Client: The site on this ASCH domain-containing protein from Eubacteriales mixes exposed strands with acidic side chains. How can a minibinder cover it without burying polar groups unpaired?

The target is: MDGLIIKKKWLDLIVNGKKTIEIRGSDTKKEGEKIYLLESGTHKIVATAVISATYPISCSDWSEEREEHCVDISYSDLKKRYKTPYAWVLSDVTPIKDIWYYKHPQGAVIWVKNVEVVNKN

The starting binder is: RDFFSDVIRYRRDGKTVIAHIIRKRDSPEFILPVDLREGGRYPLVFYGRFPSYEEALAAAERHIEEILR

Co-folded model of the target and the binder:
């Protein structure tokens, strides 16, 4: 099962149910797949989720979906970061109650393929 | 075939049903994930593949009726 690396700030919002749309600079082929949510910098496996939809997010979508993506910048500023920003909808977010860690591959920034769980407490 | 996306939202009594109708670039199919947002939860309550937009939309409307009944 693959894992998506997310900064703690955004991951906390996802796990508590406030943020349901993750914003990325590209599409993914992992729609419908169950994935791990991985905390950047700590090597923690925090939850499982499903990417239920991905789409290029428009200016009107950006405004309409603020409650879901939780990103407090203008669409103009978003376009400065990403030539084509994508919405990745995260559904079925299920927190892992135990403390789990994964082996972080050198150079992984976005995805860890075939997450190896190395410590469950 | 170009990318297609449509998002359909229905809100009733603190529930929000969100249906995405999506066709990826060069895909022959429309996908239909249906999500329910309720009480800080976001379960995926349906996922389907359809050969046309119209079939995906009909399925979306059926699931929305079932969820919001």
């Amino acid at each position: 099962m693959d894992g998506l690396i997310i900064k703690k700030k955004w991951l906390d919002l996802i796990v508590n149910g406030k943020k349901t749309i993750e914003i990325r600079g590209s599409d993914t082929k992992k729609e419908g797949e169950k994935i791990y949510l991985l905390e950047s910098g700590t090597h923690k496996i925090v939850a499982t989720a499903v990417i239920s939809a991905t789409y290029p997010i428009s200016c009107s979508d950006w405004s309409e979906e603020r409650e879901e993506h939780c990103v407090d910048i203008s669409y103009s500023d978003l376009k400065k970061r990403y030539k084509t920003p994508y919405a990745w909808v995260l559904s079925d977010v299920t927190p892992i109650k135990d403390i789990w860690y994964y082996k972080h591959p050198q150079g992984a920034v976005i995805w860890v393929k075939n997450v190896e769980v190395v410590n469950k407490n | 075939r170009d990318f297609f996306s449509d998002v359909i939202r229905y809100r009733r009594d603190g529930k929000t049903v969100i249906a995405h109708i999506i066709r990826k670039r060069d895909s022959p199919e429309f996908i239909l994930p249906v999500d329910l947002r309720e009480g800080g939860r976001y379960p995926l309550v349906f996922y389907g593949r359809f050969p046309s937009y119209e079939e995906a939309l009909a399925a979306a409307e059926r699931h929305i009726e079932e969820i919001l009944r």

Consultant: We can compare each step with the current lead, the best design so far. Every structure and binding effect here is a computed prediction, not a measurement.

Client: First come Asp35Lys, Arg37Lys and Leu44Phe. On the target, Asp35 hydrogen-bonds to Ser52 and Ser91, Arg37 pairs with Glu67 and Glu68, and Leu44 touches Ser52 and bonds through its backbone to Asp92. Is less affinity predicted?

Consultant: Yes, far less, and no reliable placement emerges. Losing the serine bonds or crowding the strands could be responsible, but the substitutions can't be separated.

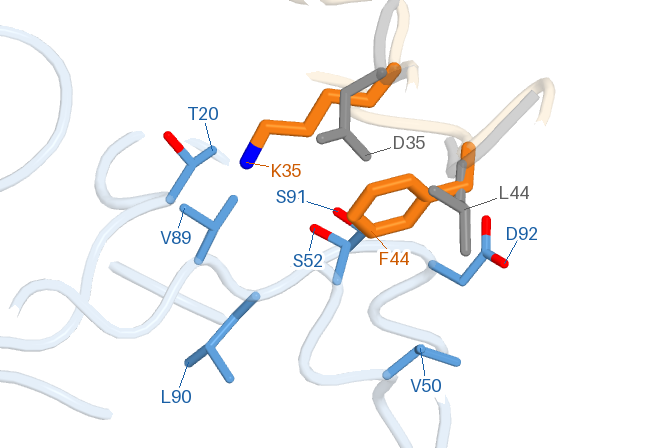
Asp35Lys and Leu44Phe are overlaid on the earlier pose near target Ser52, Ser91 and Asp92, with old side chains gray, new ones orange and target residues blue. Here and below, any dashes link polar atoms that lie close in one sampled model; some don't hold up in repeat predictions, and the text doesn't count them.

Client: Next are Tyr42Leu and Leu44Ala. Tyr42 rests against target Thr20, Val89 and Ser91, and both residues make backbone bonds to target Asp92. Is this predicted to be the better binder?

Consultant: No, it is predicted worse, with its position uncertain. Smaller side chains may leave that backbone pairing poorly supported.

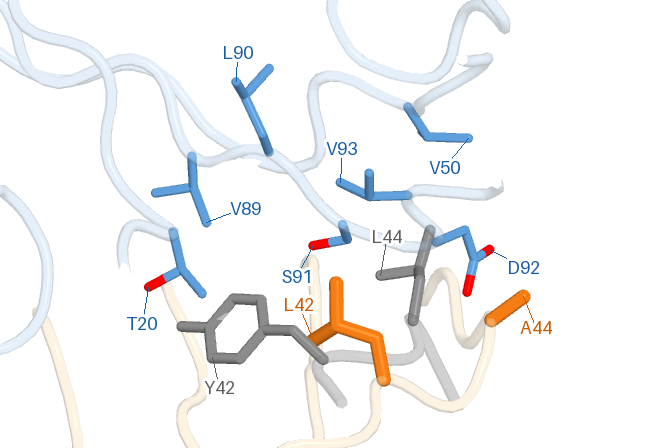
Tyr42Leu and Leu44Ala are overlaid on the earlier pose near target Thr20, Val89 and Asp92.

Client: Ser5 only grazes target Tyr55. Is modelled binding tighter or looser after Ser5Arg?

Consultant: Much tighter, making this the current lead. Arg5 lies against Tyr55, hydrogen-bonds to it and forms salt bridges with target Asp61 and Glu65. Its long, positively charged side chain probably spans a gap that serine cannot.

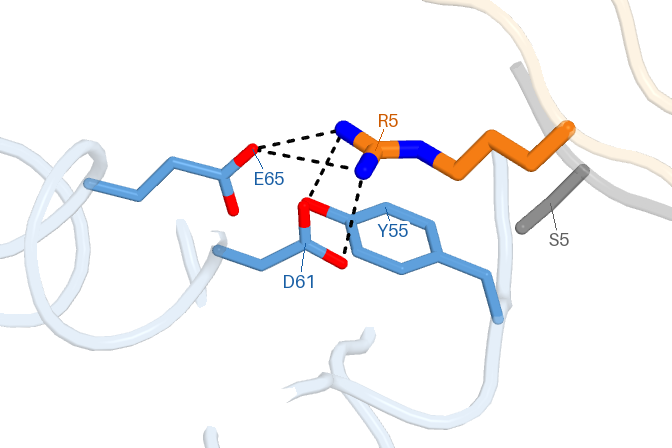
Ser5Arg is shown with target Tyr55, Asp61 and Glu65.

Client: Now Val7Lys, His20Tyr and Asp35Val. Val7 has no lasting contact, His20 sits against target Ala53 and Tyr55, and Asp35 bonds to target Ser91. Should we expect less affinity?

Consultant: Yes, less is predicted. Lys7 pairs with target Glu65 and Glu68, and Tyr20 adds target Val89, but Val35 cannot keep the serine bond. Binder Arg9 also loses Glu65, so the new lysine may partly just displace it.

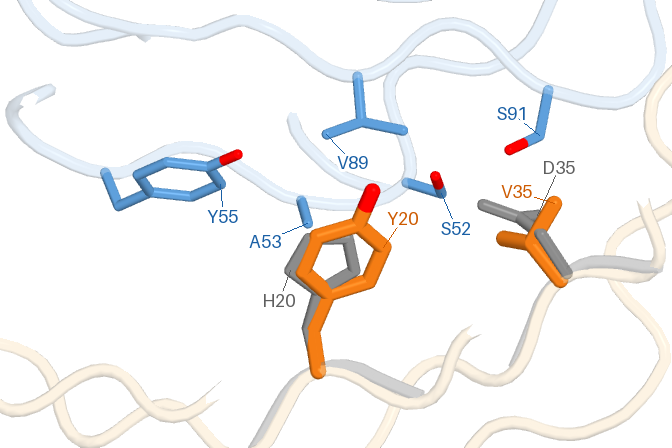
His20Tyr and Asp35Val are shown with target Ala53, Tyr55, Val89 and Ser91.

Client: Take His20Tyr alone, replacing the histidine against target Ala53 and Tyr55. Is that predicted to bind better?

Consultant: No, far worse. Tyr20 reaches target Val89 but leaves Ala53, and binder Arg5 loses its hydrogen bond to Tyr55. The larger ring may fit this spot poorly, though the contacts don't clearly explain why the previous combination suffers less.

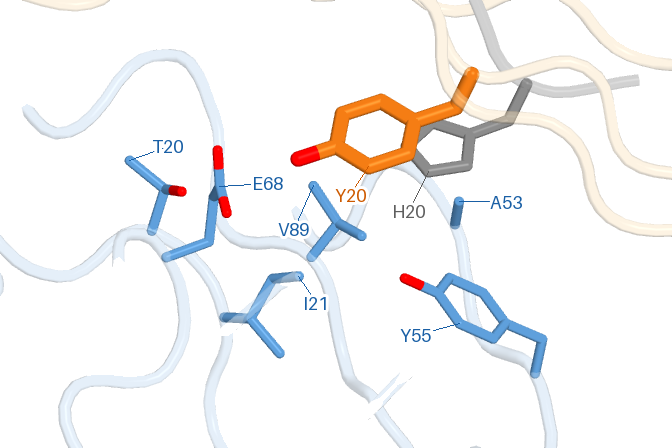
His20Tyr is shown with target Ala53, Tyr55 and Val89.

Client: Consider Arg5His, His20Phe and Lys24Phe. On the target, Arg5 holds Tyr55, Asp61 and Glu65, His20 meets Ala53 and Tyr55, and Lys24 pairs with Asp27 and Glu31 while bonding to Thr54. Is the prediction tighter or looser?

Consultant: Much looser, without a dependable pose. Removing positive charge from both acidic patches is a plausible cause, as is the larger ring at 20.

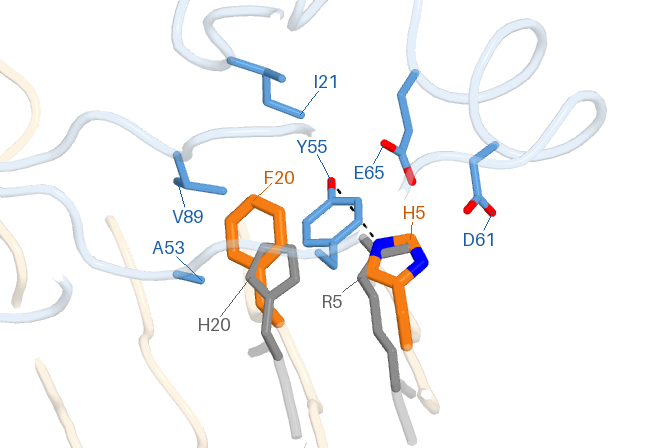
Arg5His and His20Phe are shown with target Ala53, Tyr55, Asp61 and Glu65.

Client: Then Lys24Tyr and Arg37Lys. Lys24 engages target Asp27, Glu31 and Thr54, while Arg37 now engages target Thr20 and Glu68. Does predicted affinity fall?

Consultant: Yes, steeply. Tyr24 still bonds to Thr54 but forfeits the salt bridges, and Lys37 finds no steady partner. The lost charge pairing probably matters, though neither substitution is isolated.

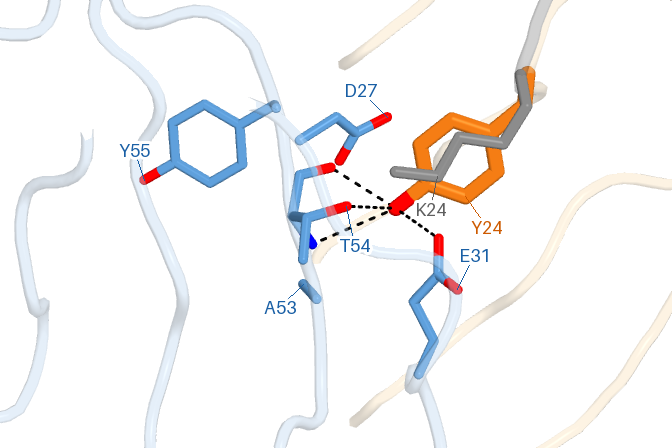
Lys24Tyr is shown with target Asp27, Glu31 and Thr54.

Client: What about Pro43Thr and Ala59Glu? Pro43 brushes target Asp92, and Ala59, in the binder's helix, has no regular target contact. Is a better binder predicted?

Consultant: Yes, far better, and both carry forward. Thr43 only skims target Ser91 and Asp92, and Glu59 stays clear, so their contacts don't explain it. Threonine may suit the strand better than proline, which lacks a backbone NH. Elsewhere, binder Asp35 regains target Ser52, and binder Tyr42 regains target Val89.

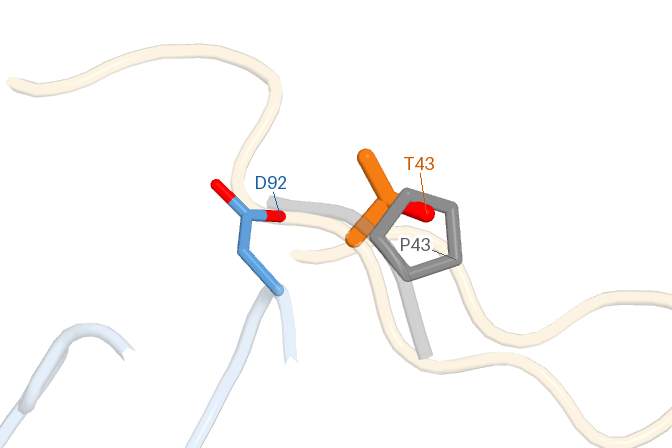
Pro43Thr is shown with target Asp92.

Client: Next, Arg5Val and Arg9Glu. Both arginines pair with target Glu65, and Arg5 also holds target Asp61 and Tyr55. Is modelled binding tighter or looser?

Consultant: Far looser. Val5 keeps only nonpolar contact with Tyr55, while Glu9 lands near target Glu68. Attraction has likely given way to repulsion.

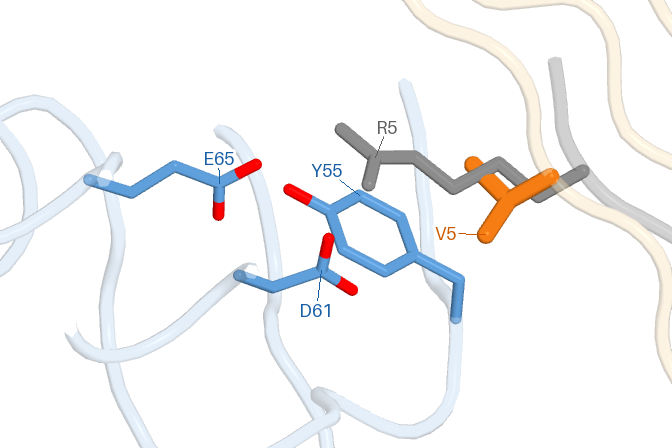
Arg5Val is shown with target Tyr55, Asp61 and Glu65.

Client: Now Phe3Tyr, Lys24Phe and Pro33Ala. On the target, Phe3 covers Tyr55 and Pro56, Lys24 engages Asp27, Thr28, Glu31 and Thr54, and Pro33 meets Ser52 and Ala53. Is less affinity expected?

Consultant: Yes, much less. Tyr3 adds a hydrogen bond to target Asp27 and contact with target Tyr86, but Phe24 hardly reaches the lysine's partners and Ala33 loses Ala53. Lost charge at 24 is again a suspect, with the blame unproven.

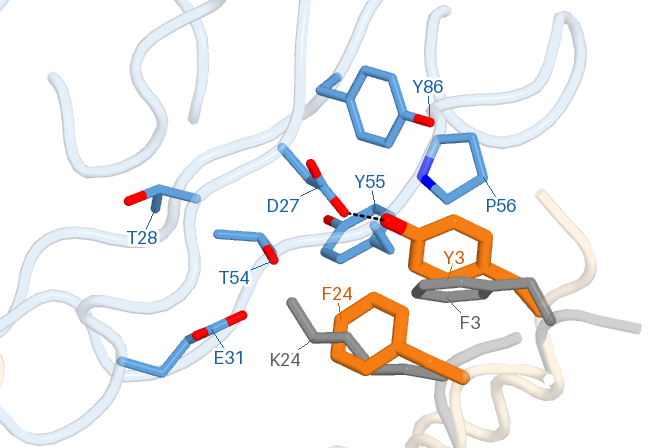
Phe3Tyr and Lys24Phe are shown with target Asp27, Glu31, Thr54 and Tyr55.

Client: Consider Ile22Leu, Gly40Glu and Tyr47Arg. Ile22 touches target Ala53, Gly40 grazes target Gly17, and Tyr47 leans on target Glu31. Is this predicted to be the better binder?

Consultant: Yes, predicted better, and all three join the current lead. Leu22 keeps Ala53, and Glu40 just brushes target Asn16 and Gly17. Arg47 adds a salt bridge to Glu31 and contact with target Gly32. That charge match is an appealing explanation, but it isn't tested alone.

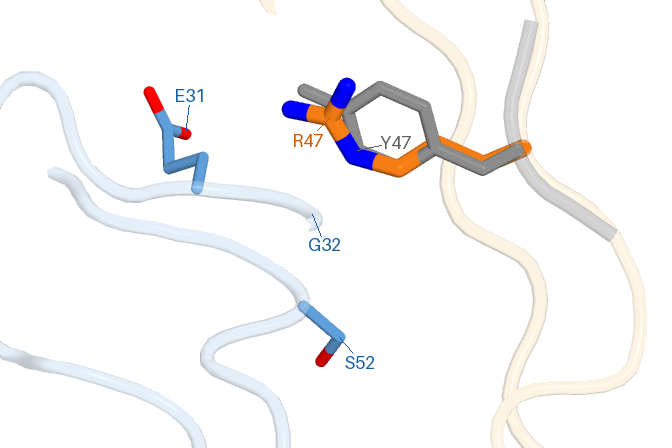
Tyr47Arg is shown with target Glu31, Gly32 and Ser52.

Client: Glu40 sits at the fringe of target Asn16 and Gly17. Is the prediction tighter or looser after Glu40Asp?

Consultant: Neither, really, so Glu40 stays. Aspartate makes the same glancing contact, suggesting that length matters little in this loop.

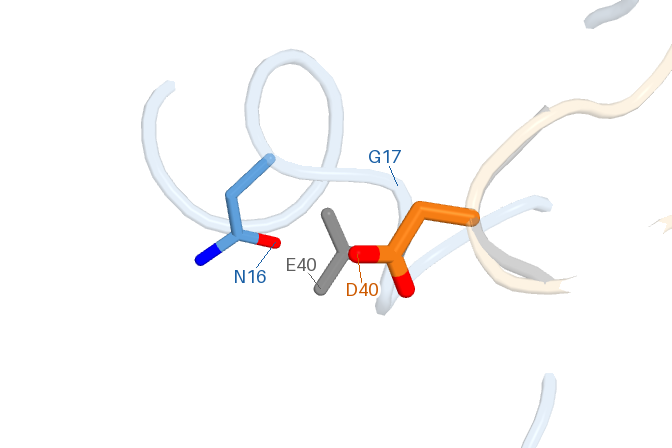
Glu40Asp is shown with target Asn16 and Gly17.

Client: Then Arg9His, Pro33Gln and Thr43Phe. Arg9 pairs with target Glu65, Pro33 rests on target Ser52 and Ala53, and Thr43 skims target Ser91 and Asp92. Is less affinity predicted?

Consultant: Yes, far less, and the binder has no trustworthy placement. A lost salt bridge or extra bulk along the strands could each contribute.

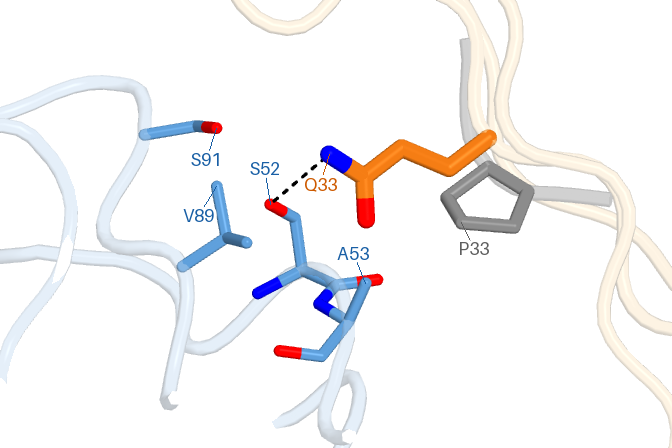
Pro33Gln is shown with target Ser52, Ala53, Val89 and Ser91.

Client: What of Arg37Gln and Glu40Ser? Arg37 now bonds to the backbone of target Gly17, and Glu40 brushes target Asn16 and Gly17. Is a better binder predicted?

Consultant: No, a comparable one, so the current lead stands. Gln37 has no steady contact and Ser40 remains peripheral. Neither charge seems essential in this design, although their effects could offset each other.

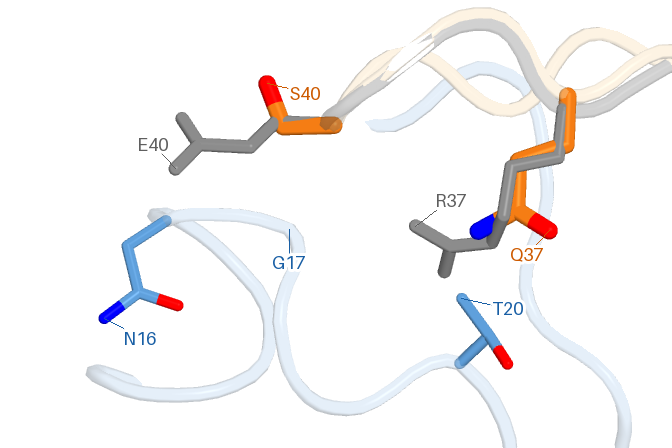
Arg37Gln and Glu40Ser are shown with target Asn16, Gly17 and Thr20.

Client: Pro33 lies against target Ser52 and Ala53. Is modelled binding tighter or looser after Pro33Ser?

Consultant: About the same, and proline stays. Ser33 gives up Ala53 but still touches Ser52 and hydrogen-bonds to its backbone, plausibly an even trade.

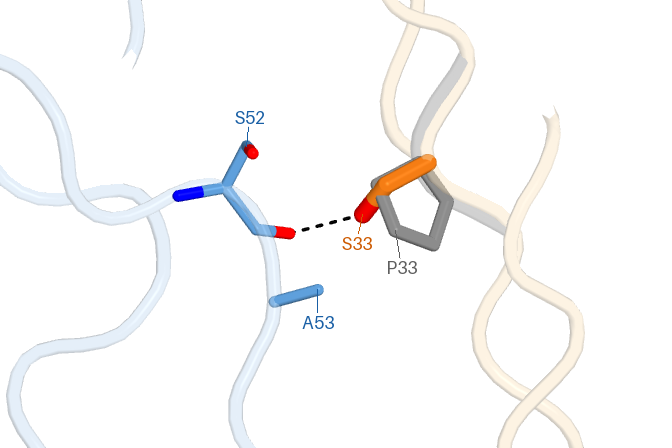
Pro33Ser is shown with target Ser52 and Ala53.

Client: Take Arg5Met, Arg9Tyr and Asp35Tyr. On the target, Arg5 holds Tyr55, Asp61 and Glu65, Arg9 shares Glu65, and Asp35 bonds to Ser52 and Ser91. Should we expect less affinity?

Consultant: Yes, much less is predicted, and no convincing pose forms. Neutral replacements cannot make the arginines' salt bridges, and tyrosine may crowd the serines.

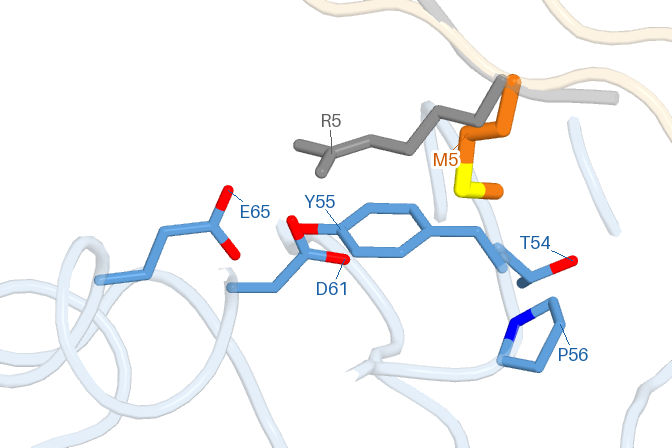
Arg5Met is overlaid on the earlier pose near target Tyr55, Asp61 and Glu65.

Client: Which design comes out best overall?

Consultant: The one carrying Ser5Arg, Ile22Leu, Gly40Glu, Pro43Thr, Tyr47Arg and Ala59Glu. It is predicted to bind far better than the start, with a confidently modelled interface.

Its sequence is: RDFFRDVIRYRRDGKTVIAHILRKRDSPEFILPVDLREGERYTLVFRGRFPSYEEALAEAERHIEEILR

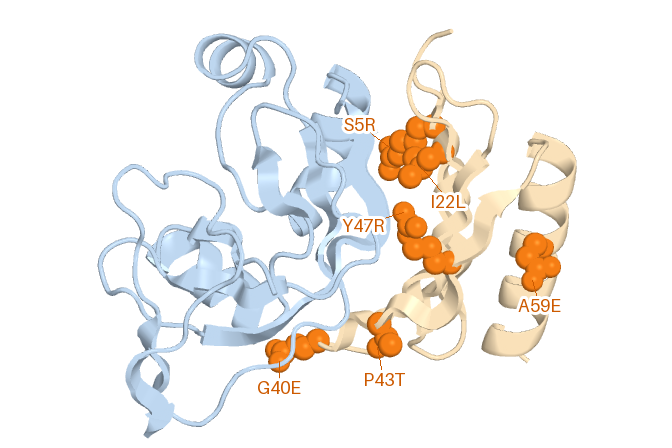
The final complex shows the target in pale blue and the binder in pale orange, with side chains that differ from the start as orange spheres.

Client: So what does this target want from a binder?

Consultant: The predictions favor positive side chains facing both acidic patches. Binder Arg5 has the clearest support, reaching target Tyr55, Asp61 and Glu65, with Arg9 alongside. Binder Lys24 serves target Asp27 and Glu31, and Arg47 shares Glu31.

Between the patches, they favor a close fit. Binder Phe3, His20 and Leu22 cover the target's Ala53, Tyr55 and Pro56 surface, and a small proline or serine suits position 33. Binder Asp35 supplies a short hydrogen-bond acceptor for target Ser52 and Ser91, while the bulkier Tyr42 and Leu44 make backbone bonds to target Asp92. Thr43 and Glu59 are favored as a pair, and positions 37 and 40 appear more forgiving.

The predictions argue against tyrosine at binder position 20. On evidence from combined substitutions only, they also disfavor removing positive charge at 5, 9 or 24, replacing Asp35, and shrinking 42 and 44 together.